The site on this Flavobacteriales metallophosphoesterase poses a mixed chemical problem. It offers exposed strand backbone and hydrophobic side chains, right beside loops rich in glycine, aspartate and histidine. A binder has to cover the greasy part without stranding the polar groups next to it.

The target sequence is: MSRTLVIGDIHGGFRGLQQVLERAEVTPNDKLIFLGDYVDGWSESFQVIQSLIDLSEKQDCIFIKGNHDVWCEDWLARGEGPGVWLSNGGKSTVDSYENYSPEELEIHLEFFQ

The starting design, a 69-residue minibinder, is: QRRYFLRRRARLKSGLPVEVVLRVMAVPRYLRLAAEDEDDDEWRIQGDISDEDVEELKRIARELIDELR

The two are predicted to dock like this:
């Protein structure tokens, strides 16, 4: 019988996400529900989203969007974000995308859509 | 360290058994509260889960995090 694991409180913490997955001993048979707010706060928002995309190819995942993810999606789509977002963790997310290609950003936009 | 990893088994009202696993991150409190201050009816789901289950899961996770404070 596979487990259903619920994972949240990521906020751009790729290393923290990896620790959760390792500590919970996640296997491909587990169903994963991610509660949103994947970005903003810690400096690794790009890496978080990329790892979620990669996980979704390996196993059953449900992805819920929080407000931070909606703001990030808007920024990926139009290059603009509300000032409240940039002041409340969004700058760290923008910075985390600095060295990645337009193609990679488009893949991440598609993940949120 | 170990107390930063929270685990809780629960059964949702729908009957779905879950295990909530969190790594408590040192983020500003306003990042966690921003979703509470806005209407969340624009969230999206990749996967098959009811709105009621989503709300229940968010409540359980918030309660679990709040128990550390």
């Amino acid at each position: 019988m596979s487990r259903t694991l619920v994972i949240g409180d990521i906020h751009g913490g790729f290393r923290g996400l990896q620790q959760v997955l390792e500590r919970a001993e996640v296997t491909p048979n587990d169903k994963l529900i991610f509660l949103g707010d994947y970005v903003d706060g810690w400096s690794e928002s790009f890496q978080v989203i990329q790892s979620l995309i990669d996980l979704s190819e390996k196993q059953d995942c449900i992805f819920i969007k929080g407000n931070h993810d909606v703001w990030c999606e808007d920024w990926l789509a139009r290059g603009e974000g509300p000032g409240v977002w940039l002041s409340n963790g969004g700058k760290s997310t923008v910075d985390s995308y600095e060295n990645y290609s337009p193609e990679e950003l488009e893949i991440h936009l598609e993940f949120f859509q | 360290q170990r107390r930063y990893f929270l685990r809780r088994r629960a059964r949702l009202k729908s009957g779905l058994p879950v295990e909530v696993v969190l790594r408590v991150m040192a983020v500003p409190r306003y990042l966690r509260l921003a979703a509470e201050d806005e209407d969340d009816d624009e969230w999206r789901i990749q996967g098959d889960i009811s709105d009621e289950d989503v709300e229940e899961l968010k409540r359980i996770a918030r309660e679990l995090i709040d128990e550390l404070r």

Every structure and outcome here is a computed view of the interface, not a laboratory result. Each trial alters the template, meaning the best design so far, and is compared with it. Changes always refer to binder residues.

In trial 1, the F5→Y + L22→A + R44→Y variant shows sharply reduced predicted binding. In the template, loop residue F5 rests on target Q19, V20 and R23, strand residue L22 covers target G8, and loop residue R44 makes a backbone hydrogen bond with target K65. Removing the positive charge beside K65 might seem helpful, but the variant has no reliable placement, so I cannot say which change does the harm.

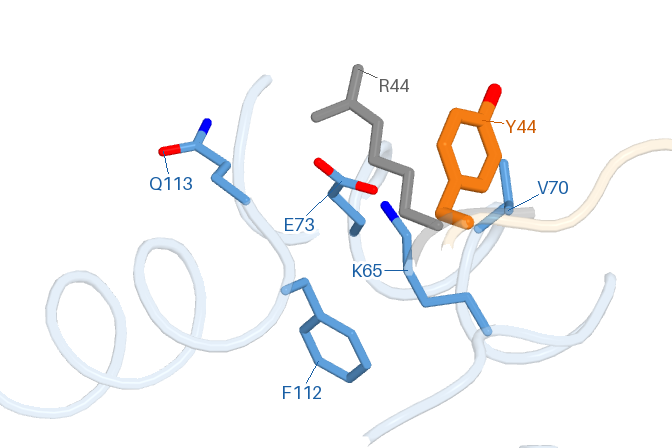
R44→Y near target K65, V70 and E73, with the old side chain gray, the new one orange and target residues blue. These views use one predicted model apiece and draw its polar contacts as dashes; the text goes by what most predictions agree on, which may be fewer bonds.

Should the binder carry V18→A + E19→V + R23→W, as in trial 2, its predicted affinity will fall steeply. On the binder's second strand, V18 packs against target T4 and V6, and E19 pairs with their backbone. In the following loop, R23 hydrogen-bonds to target Q19. Alanine offers less packing surface and tryptophan is a bulky replacement, but the binding mode is too uncertain to test either explanation.

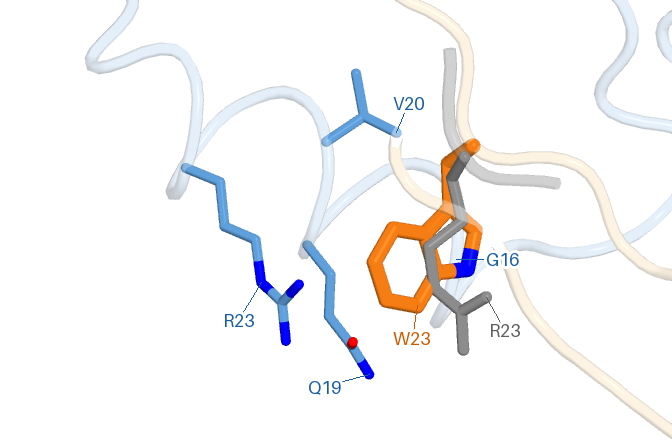
R23→W beside target G16, Q19, V20 and R23.

In trial 3, D48→E + I49→P + I65→N greatly reduces predicted affinity, and no dependable complex emerges. The binder's D48 and I65 only graze the target, whereas its loop residue I49 sits against target I33 and I62. Proline would shorten that hydrophobic contact and constrain the loop, which makes it a reasonable suspect.

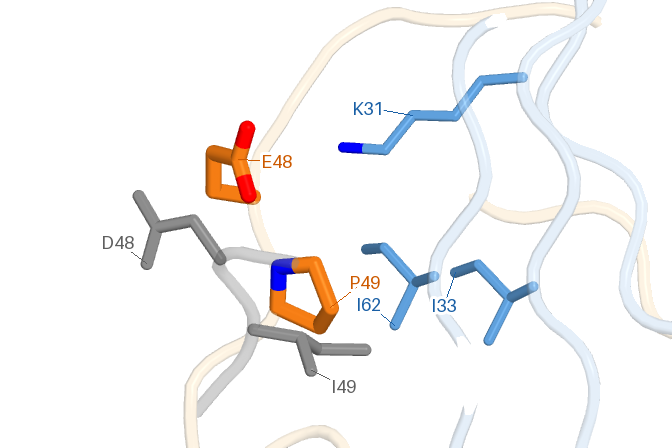
I49→P + D48→E laid onto the template's pose, near target K31, I33 and I62.

Carrying V20→K + A26→G + D48→N, the binder of trial 4 is predicted to be much weaker than the template. Its position is unresolved. The two loop changes affect marginal contacts, but the binder's V20 is a strand residue lying against target V6, where a charged lysine would probably be uncomfortable.

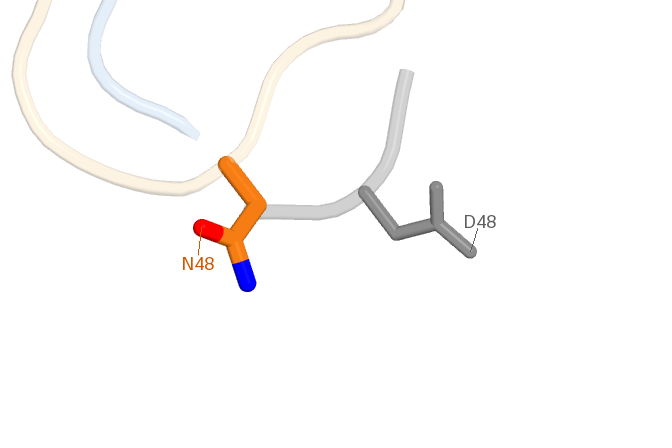
D48→N laid onto the template's pose, with no target residue close enough to draw.

The E19→S + L31→V variant of trial 5 shows a large loss of predicted binding, with no trustworthy docking. L31, in the binder's first helix, packs against target D40, H68 and N88 and makes a backbone hydrogen bond to H68. Valine is shorter and less suited to a helix, though the serine in the pairing strand could matter just as much.

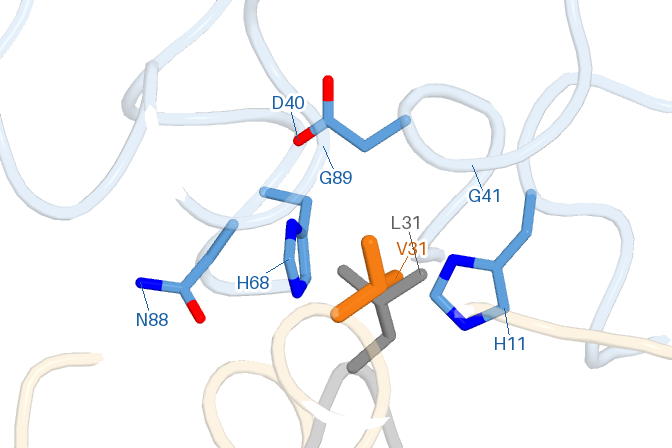
L31→V among target H11, D40, H68 and N88.

With V21→I + L22→H + L31→F in trial 6, modelled affinity drops a long way. The binder's V21 pairs with the backbone of target V6 and touches target V20. Isoleucine is a modest step there, while histidine brings polarity to the contact with target G8 and phenylalanine puts a rigid ring by target H68. The variant does not settle convincingly, leaving these effects unseparated.

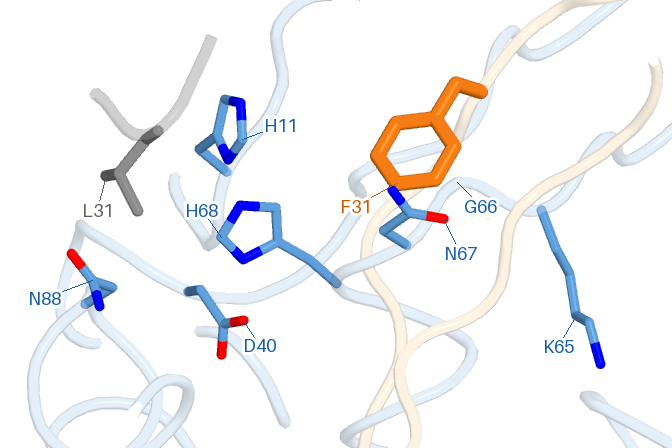
L31→F laid onto the template's pose, near target D40, N67, H68 and N88.

In trial 7, E19→N + V20→T + M25→A strongly lowers expected affinity. The binder's loop residue M25 reaches target D9, G13 and W42, a span alanine cannot cover. Threonine keeps valine's shape but presents a hydroxyl to the hydrophobic target V6. Both are plausible costs, although no credible new arrangement is available to confirm them.

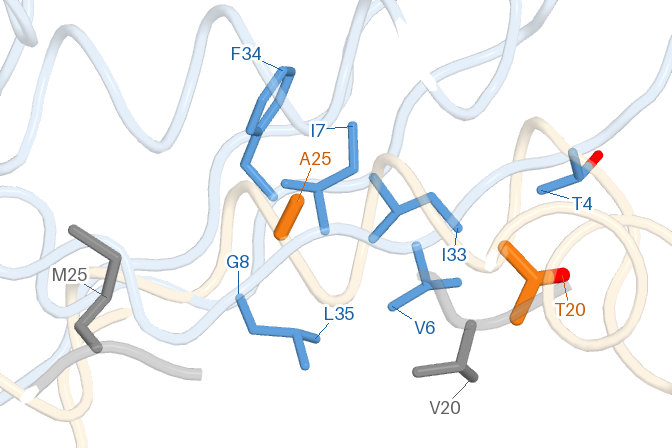
M25→A + V20→T laid onto the template's pose, with target T4, V6, I7, G8 and L35.

Carrying Y30→F + I49→W + A61→V in trial 8, the binder probably binds far more weakly, and its placement is again uncertain. Y30, in its first helix, touches target N88, and A61, in its second, just brushes target L35. Since both proline and tryptophan at binder position 49 accompany large losses, I suspect target I33 and I62 prefer an aliphatic partner of isoleucine's size.

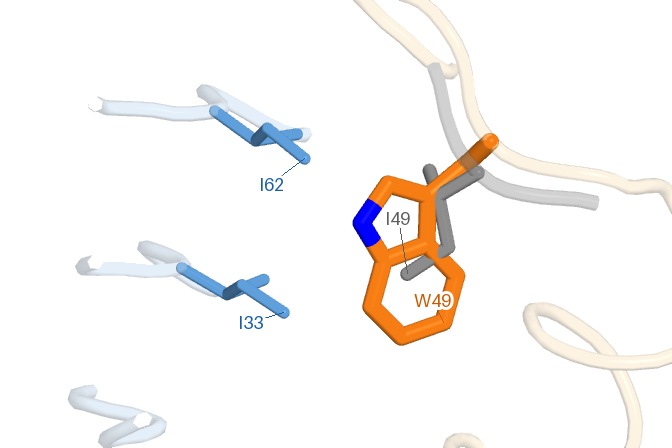
I49→W against target I33 and I62.

The P17→E + V24→L + E38→D variant of trial 9 shows essentially unchanged predicted binding. Binder positions 17 and 24 remain at the fringe of target T4 and D9, respectively. The shorter D38 gives up the helix's contact with target N67, while the binder's E19 gains a salt bridge to target R3. These positions appear tolerant, or small effects cancel, and the template stays.

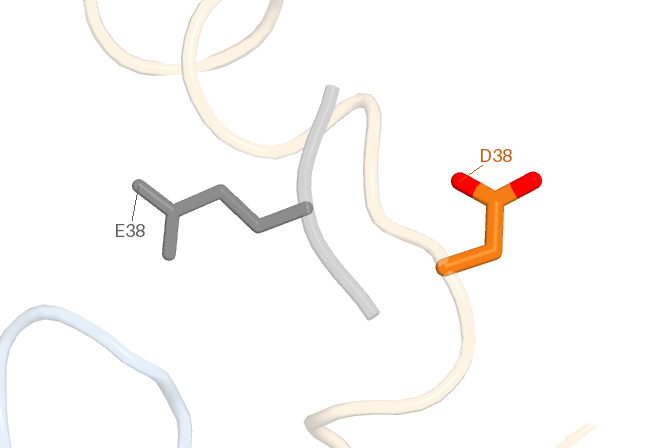
E38→D, with the old binder laid onto the new pose and no target residue close enough to draw.

Should the binder carry R2→Y + E19→P + L31→M, as in trial 10, its computed affinity will drop heavily. Tyrosine removes a like-charge approach between the binder's R2 and target R23, and methionine is a mild replacement beside target H68. Proline, however, lacks the amide hydrogen that position 19 would use in pairing with target T4 and V6. That is my leading suspect, but no clear binding mode remains to inspect.

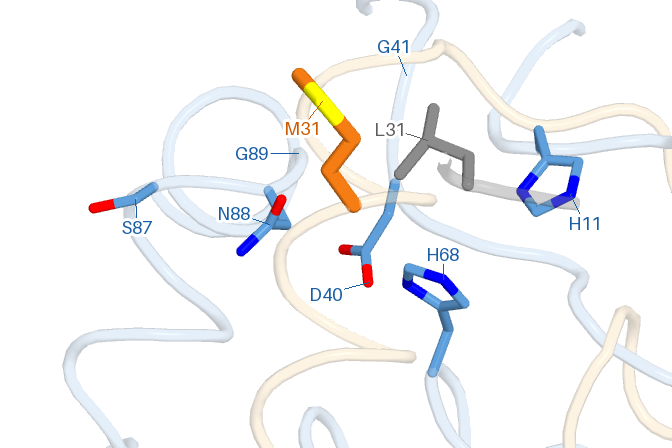
L31→M laid onto the template's pose, near target H11, D40, H68 and N88.

In trial 11, L22→M + L57→F + A61→Q cuts predicted affinity severely and leaves the docking in doubt. L57, on the binder's second helix, fits against target V6, I33 and L35, where an aromatic ring may be hard to accommodate. Every replacement of the binder's L22 so far also accompanies a large loss, though never as the sole change.

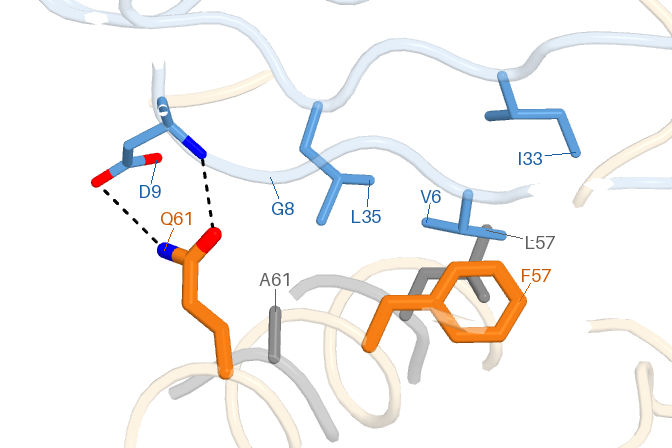
L57→F + A61→Q near target V6, G8, D9, I33 and L35.

Carrying V21→L + A26→D + Y30→F, the binder of trial 12 is predicted to be about as strong as the template. L21 adds packing against target L5 and I7 and extends the backbone pairing to target G8. The binder's D26 settles against target W42 and its F30 keeps the contact with target N88, while its F5 leaves target Q19. The extra contacts bring no net benefit, and none of these changes is kept. Y30→F alone is thus unlikely to explain trial 8.

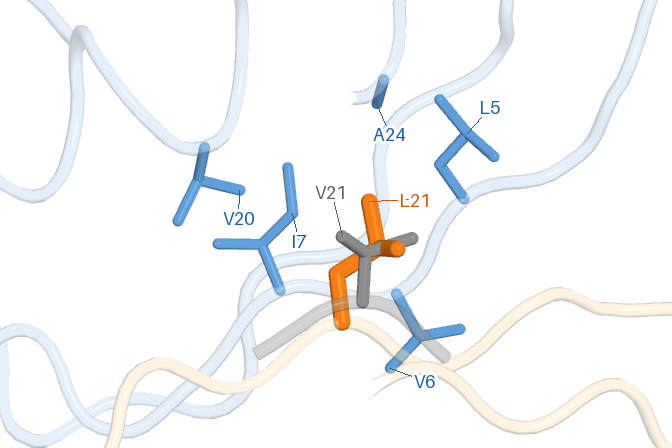
V21→L among target L5, V6, I7, V20 and A24.

In trial 13, the R23→P + E36→A + A61→K variant shows improved predicted binding. K61 reaches from the second helix across target G8 and L35 to form a salt bridge with target D9, which the binder's R32 releases. Valine and glutamine, tried here earlier, cannot supply that charge. P23 gives up the hydrogen bond to target Q19 but stays against target V20, perhaps stiffening the strand's exit. The binder's V21 now pairs with target G8, and its E19 bridges to target R3. Position 36 has no consistent contact either way. Although the binder's D37 comes close to the like-charged target D37, the combination becomes the template.

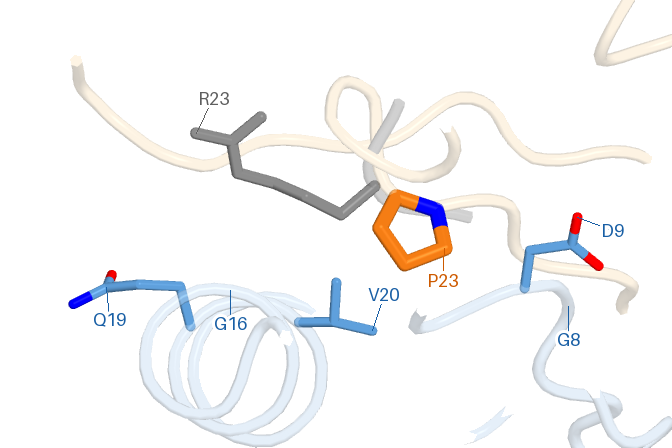
R23→P near target G8, D9, G16, Q19 and V20.

With E19→D + A26→D + R29→K in trial 14, predicted affinity rises. The shorter D19 retains both the strand pairing and the salt bridge to target R3, and D26 only skims target W42. Where the helix's R29 had no lasting contact, K29 lies along target G41 and W42 and hydrogen-bonds to the G41 backbone. The binder's Y30 also gains contact with target W42, and its L16 with target T4. Lysine offers the most visible explanation, though it is not isolated. All three changes carry forward.

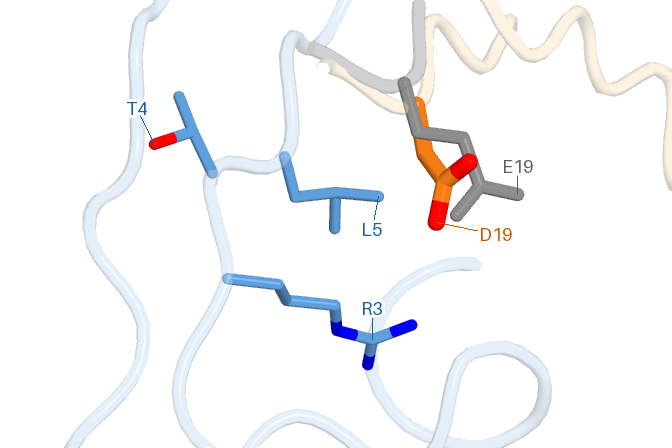
E19→D beside target R3, T4 and L5.

In trial 15, I45→Y + V54→L enhances predicted affinity. In the template, loop residue I45 pairs with the backbone of target F63 and touches target K65, F111 and F112. Y45 trades these for packing on target I62 and I64. Its neighbours adjust: the binder's W43 moves onto target L35 and I64, and its R44 takes over the backbone bond to target K65. Helix position 54 stays at the edge of target I64. I infer that the loop covers the hydrophobic surface better this way, and the pair joins the template.

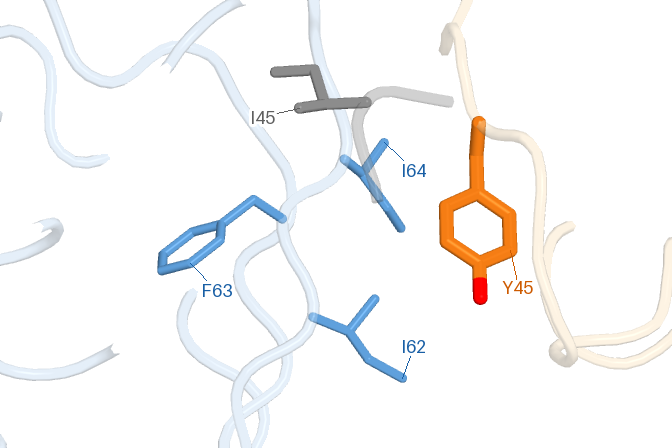
I45→Y near target I62, F63 and I64, with the old binder laid onto the new pose.

Carrying D19→N + K29→L + L33→Q in trial 16, the binder is expected to be weaker than the template. N19 keeps the backbone pairing but loses the salt bridge to target R3. L29 still touches target W42 but cannot donate a side-chain hydrogen bond to target G41. Further along that helix, Q33 keeps only target H11, where leucine also covered target G41 and W42. Any of these losses could contribute, and the template stands.

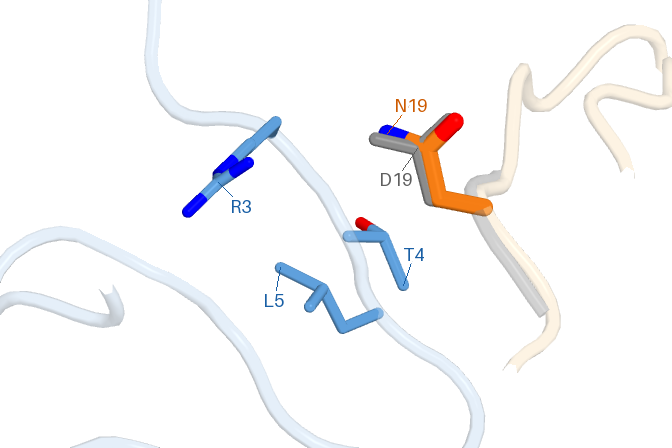
D19→N beside target R3, T4 and L5.

The P23→E + R44→E variant of trial 17 shows greatly reduced predicted binding, and the binder shifts on the target. In the template, P23 nestles against target I7 through I10 as well as G16 and V20; glutamate keeps only G16 and V20, and brings an acid toward the target's D9 loop. E44 retains the backbone bond to target K65 but loses arginine's packing on target K65 and V70 and its hydrogen bond to target N67. The binder's Y30 also loses its bond to the target D9 backbone, and its W43 leaves target L35. The damage appears to spread beyond the changed positions, and neither change is kept.

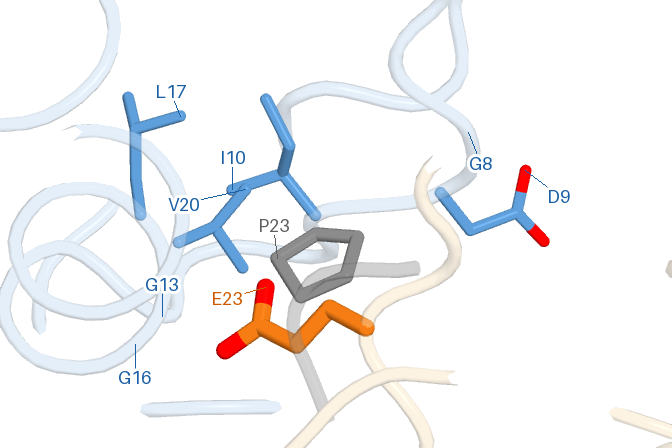
P23→E near target G8, D9, I10, G16 and V20.

The best design overall is the one from trial 15, carrying E19→D + R23→P + A26→D + R29→K + E36→A + I45→Y + V54→L + A61→K. It is predicted to bind far better than the start, with a confidently modelled interface.

Its sequence is: QRRYFLRRRARLKSGLPVDVVLPVMDVPKYLRLAAADEDDDEWRYQGDISDEDLEELKRIKRELIDELR

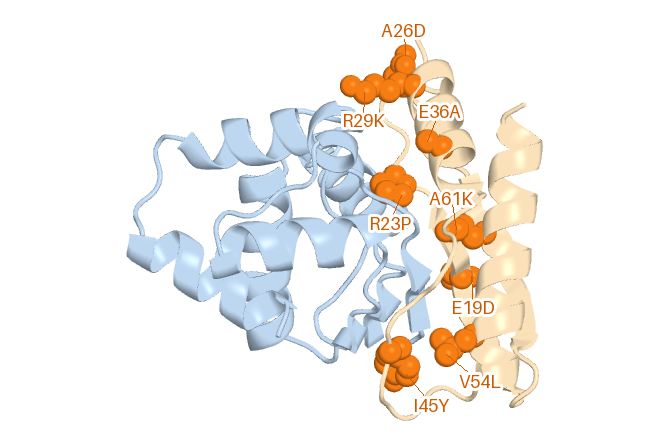
The whole final complex, with the target pale blue, the binder pale orange and side chains that differ from the start as orange spheres.

What the predictions favor against this target is a paired strand flanked by close hydrophobic packing, bearing in mind that no change was tested alone. Binder positions 18 to 21 run along target T4 to G8, with aliphatic side chains at 18, 20 and 21 and an acid at 19 for target R3. A compact proline at 23 fits between the target's D9 loop and V20, supported by binder F5 and M25. The binder's W43, Y45, I49 and L57 cover the hydrophobic surface of target V6, I33, L35, I62 and I64.

At the polar end, the models favor long basic side chains: binder K61 for target D9, K29 for the target G41 backbone and R44 for target N67, with binder Y30 and L33 against target W42. They argue against proline within the pairing strand, polar residues at binder position 20, aromatic bulk at 49 or 57, and acids together at 23 and 44. Replacing the binder's L22 or L31 also looks risky, although the final contacts do not explain why.